# Antibody substitutions at a transglycosylase surface

A tryptophan, the last residue but one of a transglycosylase from Lactobacillaceae, marks the site studied here. It follows a pair of histidines and a helix, with charged side chains nearby. The binder is an antibody Fv.

Target sequence, possibly a single domain: MSKFKIKIATLLLLFGFSFGTLTDVTANLMPETTTTAQASSKVSKSQAKKIAEINKNLSKKQKAAKKWIAKRESGYNYSARNGRCYGRYQLLKSYLHGDYSPANQERVANNYVSGRYGTWTKAKRFWQSHHWY

Starting Fv: VH: DVQLQESGPSLVKPSQTLSLTCSVTGDSSGFNAWSWIRKFPGNRLEYMGFVRFNGRTGYNPSLKSRISITRDTSKNQYYLDLNSVTTEDTATYYCANNGLEYWGQGTLVTVSA VL: DIVLTQSPATLSVTPGNSVSLSCRASQSIDDLLHWYQQKSHESPRLLIKYASERLSGIPSRFSGSGSGTDFTLSINSVETEDFGMYFCQQSKDSPWTFGGGTKLEIK

Predicted complex (target, then binder):
């Protein structure tokens, strides 16, 4: 089990994001009603095709759980920054190995979840009982 | 192998701010969020809120704007501030990791004139 | 807020007998229900997570069952160290809430 996913609290205001990405260090995280998915960074047609291929073997339930986590971590924003965490899934920057593209974020997130939880629905269940994954 | 300990005053006057510290020692490397919980006389437990290692927080709406949970990661300390207390805030206060697997000993805070 | 109703409020039992404690949620919480024990002058102790997953080090006489709205904590052959308060807690929705507790006491 990875012992550290988020270690450094650097406060970056991330505009237009929901519960999963803080625009305010004191923000109440209870409401999930902020639906600023429109504020997420745009994805090129090339990247969208790569993302579809990366996620093709995830079931509908796994894709839904992945999306559920993305909303809470970043509001779906591939450019979200929070200290040492970056992007849609708020992975440690080091896990991305210098490739911050949306497709790589999707791939690395799948690998992280597979290695730590086995499935995205298990990762969601962990998040629900811990407020992190 | 992780230990949590609450510290702070045991007596607070009404209208003042209750301030508590949770000190975490031992191997805390597997934990990225910390909670505050209180137990009222009569055995009612209330989840107050949490702070993540990155500073993000979530609070029980019943505490409205009175609550603030902060942290100092360099000291491995997590802080509870509860403003404008009344006698109804008399309780034993606990800190815990966010999975609520490890709890401090608890500290009784009495709010009395 | 999701209300958790525990029954009975007090359960008197002779050591060696088995008991069941009930927790009912005001709406479905899937399996996101967790059980705690609190003995006198101690902090709460997590026994069961996700309705049925016993934590390491918890005696096998403790077991949990249920999903949705109805949950049960069972203690087979109660031992003297088992007396105290038992609480359920849900993690489905914010704020997390606890049940009112069941006091397990010696008959």
């Amino acid at each position: 089990m990875s012992k550290f996913k988020i270690k450094i609290a650097t406060l970056l205001l991330l505009f237009g994001f929901s519960f999963g990405t803080l625009t305010d260090v004191t923000a109440n995280l209870m409401p999930e009603t902020t639906t600023t998915a429109q504020a997420s960074s745009k994805v090129s047609k090339s990247q969208a095709k790569k993302i579809a291929e990366i996620n093709k073997n995830l079931s509908k339930k796994q894709k839904a759980a992945k999306k559920w986590i993305a909303k809470r971590e970043s509001g779906y924003n591939y450019s979200a920054r929070n200290g040492r965490c970056y992007g849609r899934y708020q992975l440690l920057k080091s896990y991305l190995h210098g490739d911050y593209s949306p497709a790589n974020q999707e791939r690395v997130a799948n690998n992280y979840v597979s290695g730590r939880y086995g499935t995205w629905t298990k990762a969601k269940r962990f998040w629900q009982s811990h407020h992190w994954y | 192998d992780v230990q949590l300990q609450e510290s702070g005053p045991s007596l607070v006057k009404p209208s003042q701010t209750l301030s508590l510290t949770c000190s975490v020692t031992g191997d805390s490397s597997g934990f990225n969020a910390w909670s505050w919980i209180r137990k009222f006389p009569g055995n009612r437990l209330e989840y107050m809120g949490f702070v993540r290692f990155n500073g993000r927080t979530g609070y029980n709406p019943s505490l409205k704007s009175r609550i603030s949970i902060t942290r100092d990661t360099s000291k491995n300390q997590y802080y509870l501030d509860l403003n404008s207390v009344t006698t109804e805030d008399t309780a034993t206060y606990y800190c815990a990791n966010n999975g609520l697997e490890y709890w401090g000993q608890g500290t009784l805070v009495t709010v009395s004139a | 807020d999701i209300v958790l109703t525990q029954s009975p409020a007090t359960l008197s039992v002779t050591p060696g007998n088995s008991v069941s404690l009930s927790c009912r949620a005001s709406q479905s919480i899937d399996d996101l229900l967790h059980w705690y024990q609190q003995k006198s002058h101690e902090s709460p102790r997590l026994l069961i997570k996700y309705a049925s997953e016993r934590l390491s080090g918890i005696p096998s006489r403790f077991s949990g069952s249920g999903s949705g709205t109805d949950f049960t904590l069972s203690i087979n052959s109660v031992e003297t160290e088992d007396f105290g308060m038992y609480f359920c807690q849900q993690s489905k929705d914010s704020p997390w809430t606890f049940g009112g507790g069941t006091k397990l006491e010696i008959k």

All structures and changes in binding come from computation, not experiment.

Numbering runs sequentially along each chain. Binder residues are labelled heavy or light, and all others belong to the target. Each trial is compared with the reference, the best design so far.

In the starting model, heavy R52 forms a salt bridge with E73, heavy F50 and light W96 lie against H131, and the light chain meets the helix around R125, Q128 and S129.

## Trial 1: heavy F31→R

What happens when arginine replaces a phenylalanine in CDR-H1?

Prediction: The substitution is predicted to be beneficial and enters the reference. The phenylalanine only grazed W132. Arginine lies against that ring and hydrogen bonds to Y112 and the Y133 backbone, although heavy N32 loses its packing with W132 as the binder shifts. A long side chain with a polar tip probably suits this mix of aromatic surface and hydrogen-bond acceptors.

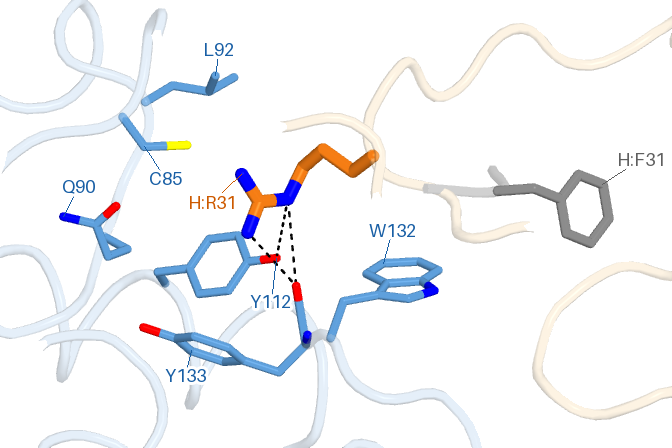
Heavy F31→R near Y112, W132 and Y133, with the old side chain gray, the new one orange and target residues blue. In every panel, a dashed line is a polar contact in that particular model; the text goes by what most predictions agree on, which may be fewer bonds.

## Trial 2: light L32→E / light S94→N

How do an acid in CDR-L1 and an amide in CDR-L3 fare together?

Prediction: The pair scores far below the reference and is dropped. Light L32 rested against Q128, while light S94 had no consistent partner. The variant cannot be placed reliably, so its contacts are unknown. Putting a charge where leucine packed may be costly, but either substitution could be responsible.

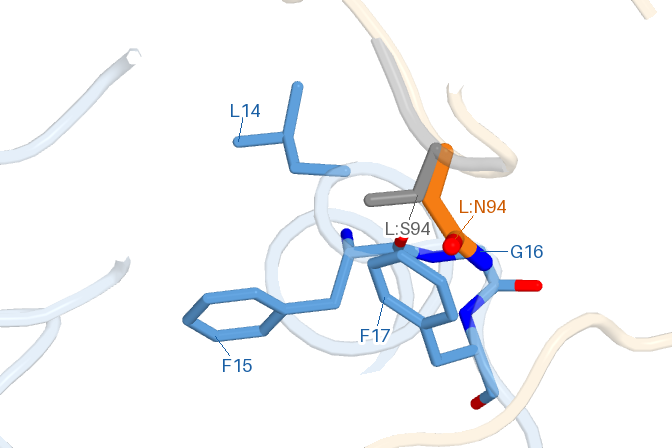
Light S94→N overlaid near L14, F15, G16 and F17.

## Trial 3: light P95→L

What does exchanging the CDR-L3 proline for leucine do?

Prediction: The effect is predicted to be neutral, so the reference stands. Proline made no lasting contact. In an altered pose, leucine meets the target's L29 and light S91 settles against S129, with no evident net gain.

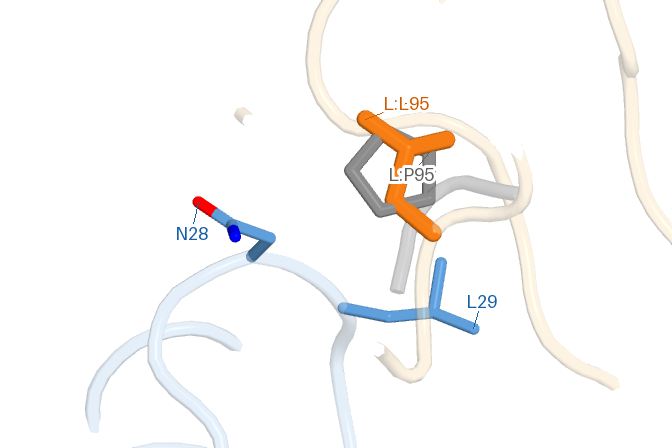
Light P95→L near the target's N28 and L29.

## Trial 4: heavy R56→M / light S94→E

What if CDR-H2 loses a positive charge while CDR-L3 gains a negative one?

Prediction: This variant scores above the reference and replaces it. Heavy R56 hydrogen bonded to the R72 backbone; with the binder repositioned, methionine rests against N82 instead. Light E94 reaches F17 and H131 and hydrogen bonds to the histidine, where serine had no regular contact. The longer side chain may fill unused space, though the credit cannot be divided between the substitutions.

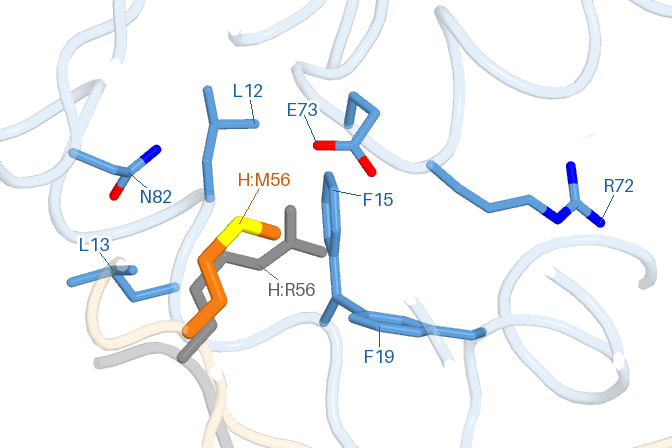
Heavy R56→M with R72, E73 and N82 among the surrounding target residues.

## Trial 5: heavy T57→I / light K49→G

How does a CDR-H2 isoleucine combine with a framework glycine?

Prediction: Together they are predicted to be harmless, but are not kept. Heavy T57 only brushed F19, and isoleucine finds no partner. Light position 49 makes no steady contact in either form. The binder moves, breaking the heavy R31 bond to Y112 and the packing of heavy Y47 with H131 and heavy M56 with N82. The contacts do not explain why this costs so little.

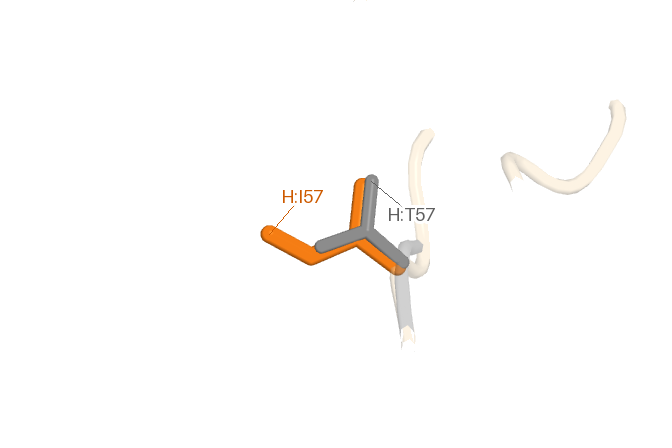
Heavy T57→I, with no target residue close enough to draw.

## Trial 6: light L32→N

What follows when this CDR-L1 leucine becomes a polar residue of similar size?

Prediction: The substitution is predicted to be deleterious and is set aside. Leucine packed against Q128, whereas asparagine only skims Q128 and R125. Light K92 and light W96 gain hydrogen bonds to Q128, but light S91 loses its own, and heavy M56 leaves N82. Leucine's nonpolar surface probably fits better against the glutamine's methylene groups.

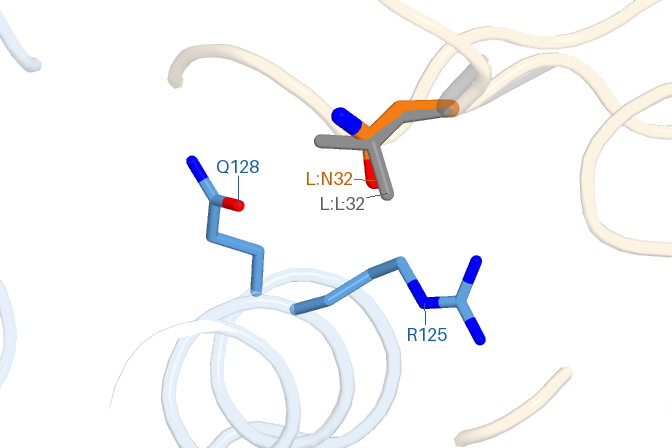
Light L32→N beside R125 and Q128.

## Trial 7: heavy Y59→L / light Y50→L

What comes of replacing tyrosines in CDR-H2 and CDR-L2 with leucine?

Prediction: The outcome is predicted to be neutral, and both tyrosines stay. Light Y50 lay along R125 and S129, hydrogen bonding to the former's backbone and to the latter; leucine hardly reaches either. Heavy position 59 loses its faint contact with G16 and F17. In the new pose, heavy F50 and heavy R52 meet the target's L29, and heavy T57 forms a backbone hydrogen bond with M30, which may offset the losses.

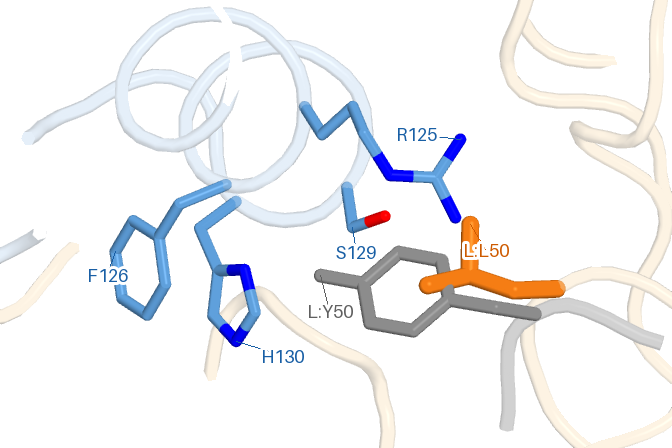
Light Y50→L near R125, F126, S129 and H130.

## Trial 8: light S91→I / light P95→L

How does the binder respond to a more hydrophobic CDR-L3?

Prediction: The pair is predicted to be helpful and is carried forward. Light S91 hydrogen bonded to the Q128 backbone, while isoleucine packs against Q128 and S129. Light L95 just brushes F4, where proline had no partner. As the pose adjusts, light E94 trades its hydrogen bond to H131 for a salt bridge with R72 and packing against R72 and W127. Heavy F53 leaves C85.

Light P95→L alone was neutral in trial 3, which hints at isoleucine as the contributor, but that reference was different.

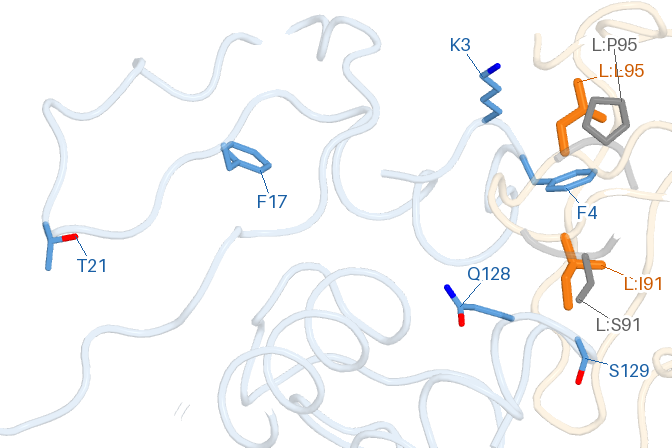
Light S91→I / light P95→L with F4, F17, Q128 and S129 among the nearby target residues.

## Trial 9: heavy Y59→W

What does a larger ring do at this CDR-H2 position?

Prediction: Tryptophan scores about level with the reference and is not adopted. Neither ring engages the target consistently, even though the binder shifts. The position seems peripheral, in keeping with trial 7.

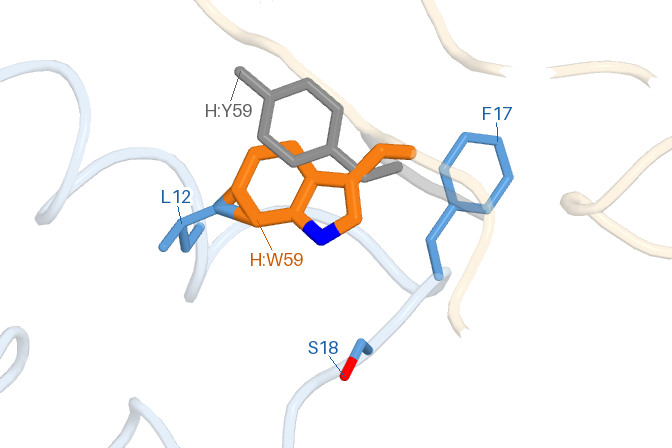
Heavy Y59→W near L12, F17 and S18.

## Trial 10: heavy R52→T

What if this CDR-H2 arginine becomes threonine?

Prediction: The change is predicted to be harmful, so arginine stays. It paired with E73, hydrogen bonded to the H131 backbone and lay against W132. Threonine merely grazes H131. The backbone of heavy N54 gains a hydrogen bond to N82, but heavy M56 parts from N82 and light W96 from H130. Both reach and positive charge probably matter here.

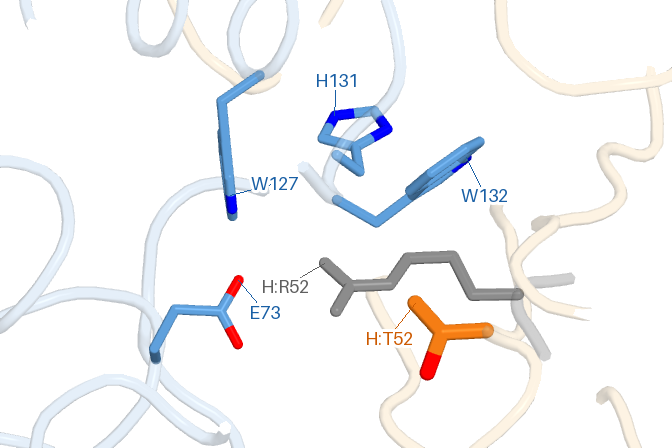
Heavy R52→T beside E73, W127, H131 and W132.

## Trial 11: light L32→F

How does an aromatic ring compare with leucine in CDR-L1?

Prediction: Phenylalanine scores below the reference and is discarded. It still packs against Q128, but the binder moves. Light I91 loses Q128, light W96 loses H130, and the light E94 backbone no longer bonds to H131. Heavy F53 regains C85 and heavy E101 bonds to H130, apparently without compensating. Taken with trial 6, this suggests that size matters alongside nonpolar character.

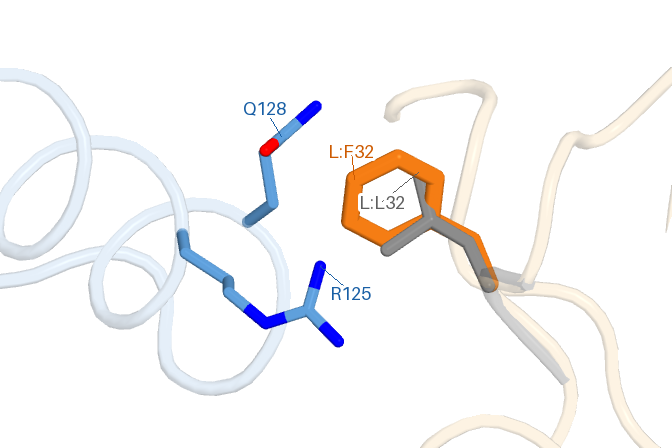
Light L32→F beside R125 and Q128.

## Trial 12: heavy F53→Q / light Y50→T

What do polar replacements for rings in CDR-H2 and CDR-L2 bring?

Prediction: The combination is predicted to be deleterious and is not retained. Heavy position 53 has no steady partner before or after. Light T50 loses the tyrosine's packing and hydrogen bonds at R125 and S129, keeping only a faint touch on R125, and light W96 loses H130. Those losses may explain the result, with no new contacts to offset them as in trial 7, but heavy Q53 could also contribute.

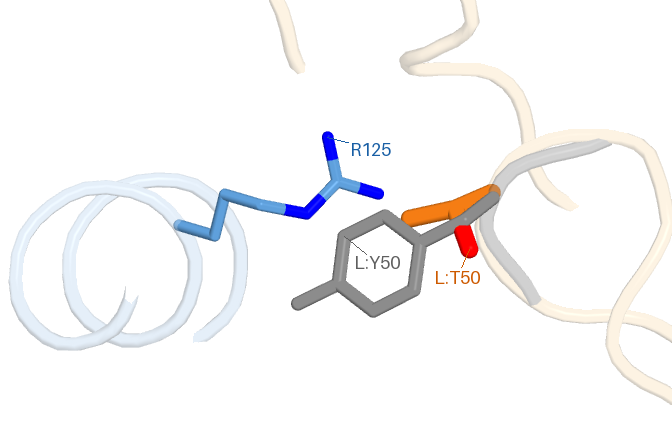
Light Y50→T beside R125.

## Trial 13: light L32→R / light W96→R

What happens with arginines in both CDR-L1 and CDR-L3?

Prediction: The pair is predicted to be strongly deleterious, leaving the reference unchanged. Light R32 keeps leucine's contact with Q128 and adds a hydrogen bond, but presses against the similarly charged R125. Light W96 covered S129, H130 and H131 and bonded to the Q128 backbone. Its replacement packs only against H131, bonding to it and to the S129 backbone.

In the altered pose, hydrogen bonds form and break elsewhere, and light E94 loses its packing with R72. Charge repulsion and loss of the broad indole ring are both plausible causes.

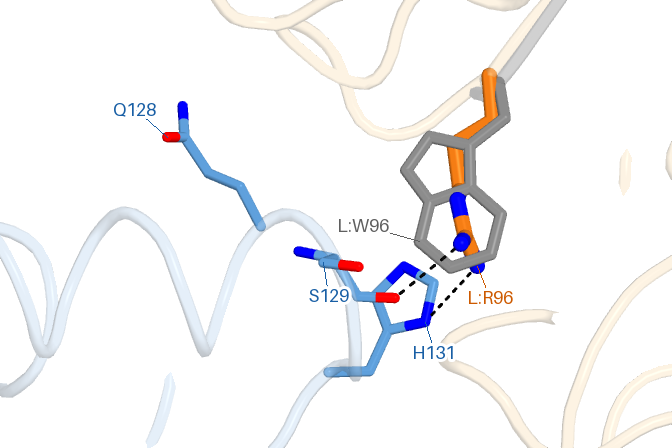
Light W96→R near Q128, S129 and H131.

## Trial 14: heavy F50→I / heavy R52→N

How do smaller side chains fare at these CDR-H2 positions?

Prediction: This variant scores far below the reference and is dropped. Heavy F50 lay against H131, and heavy R52 linked E73, H131 and W132. No dependable pose emerges for their replacements. Losing the arginine probably contributes, as in trial 10, while the phenylalanine's share is unknown.

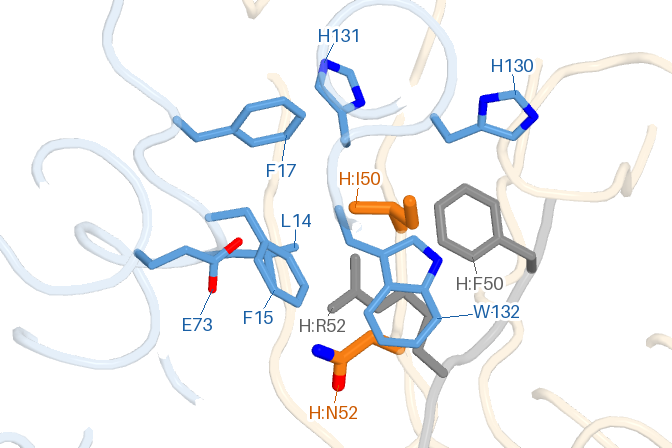
Heavy F50→I / heavy R52→N overlaid near E73, H130, H131 and W132.

## Trial 15: heavy N32→L / light E94→D

What results from a leucine in CDR-H1 and a shorter acid in CDR-L3?

Prediction: The pair is predicted to be beneficial and becomes the reference. Heavy L32 packs against W132, which asparagine only skimmed. Light D94 preserves the R72 salt bridge, the packing with R72 and W127, and the backbone hydrogen bond to H131, while exchanging F4 for F17. Heavy F53 returns to C85 as the binder shifts. Better nonpolar cover of W132 is a plausible reason, though neither substitution was tried alone.

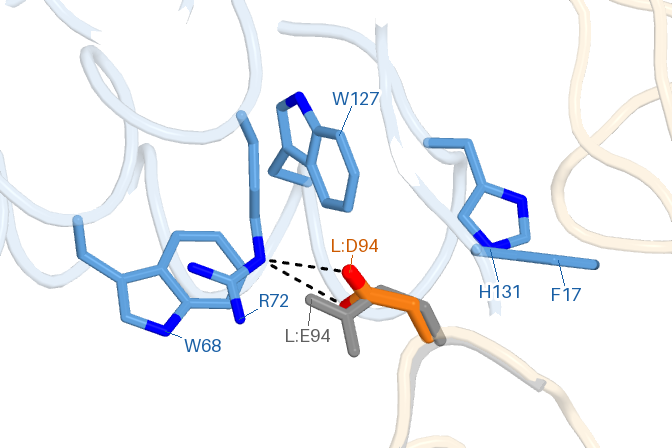
Light E94→D near F17, W68, R72, W127 and H131.

## The resulting design

The best design overall comes from trial 15. It scores far above the start and has a confidently modelled interface. It carries heavy F31→R / heavy N32→L / heavy R56→M and light S91→I / light S94→D / light P95→L.

Final Fv: VH: DVQLQESGPSLVKPSQTLSLTCSVTGDSSGRLAWSWIRKFPGNRLEYMGFVRFNGMTGYNPSLKSRISITRDTSKNQYYLDLNSVTTEDTATYYCANNGLEYWGQGTLVTVSA VL: DIVLTQSPATLSVTPGNSVSLSCRASQSIDDLLHWYQQKSHESPRLLIKYASERLSGIPSRFSGSGSGTDFTLSINSVETEDFGMYFCQQIKDDLWTFGGGTKLEIK

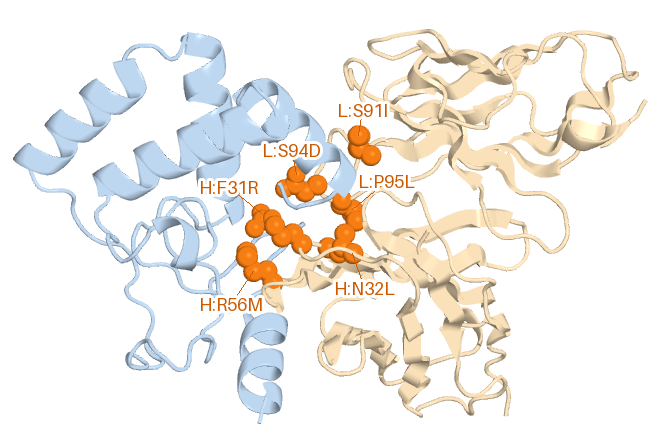
The final complex, with the target pale blue, the binder pale orange and side chains that differ from the start as orange spheres.

## What this target wants

The predictions favor enclosing the target's H130, H131 and W132 while pairing the charges nearby. The clearest preferences, each tested singly, are arginine at heavy 31 to reach Y112, W132 and Y133, arginine at heavy 52 to bridge E73 and the H131 backbone, and leucine at light 32 against Q128.

Paired substitutions give softer support for an acid at light 94 facing R72, and for nonpolar side chains at heavy 32 beside W132, heavy 56 beside N82 and light 91 beside Q128 and S129. They also favor keeping heavy F50 and light W96 against H131 and, less clearly, light Y50 against the helix. Heavy N98 at the histidines and light D31 at R125 persist but were never varied. Heavy 57, heavy 59 and light 49 appear tolerant.

The predictions argue against shortening heavy R52, making light 32 polar or bulky, and bringing positive charge close to R125.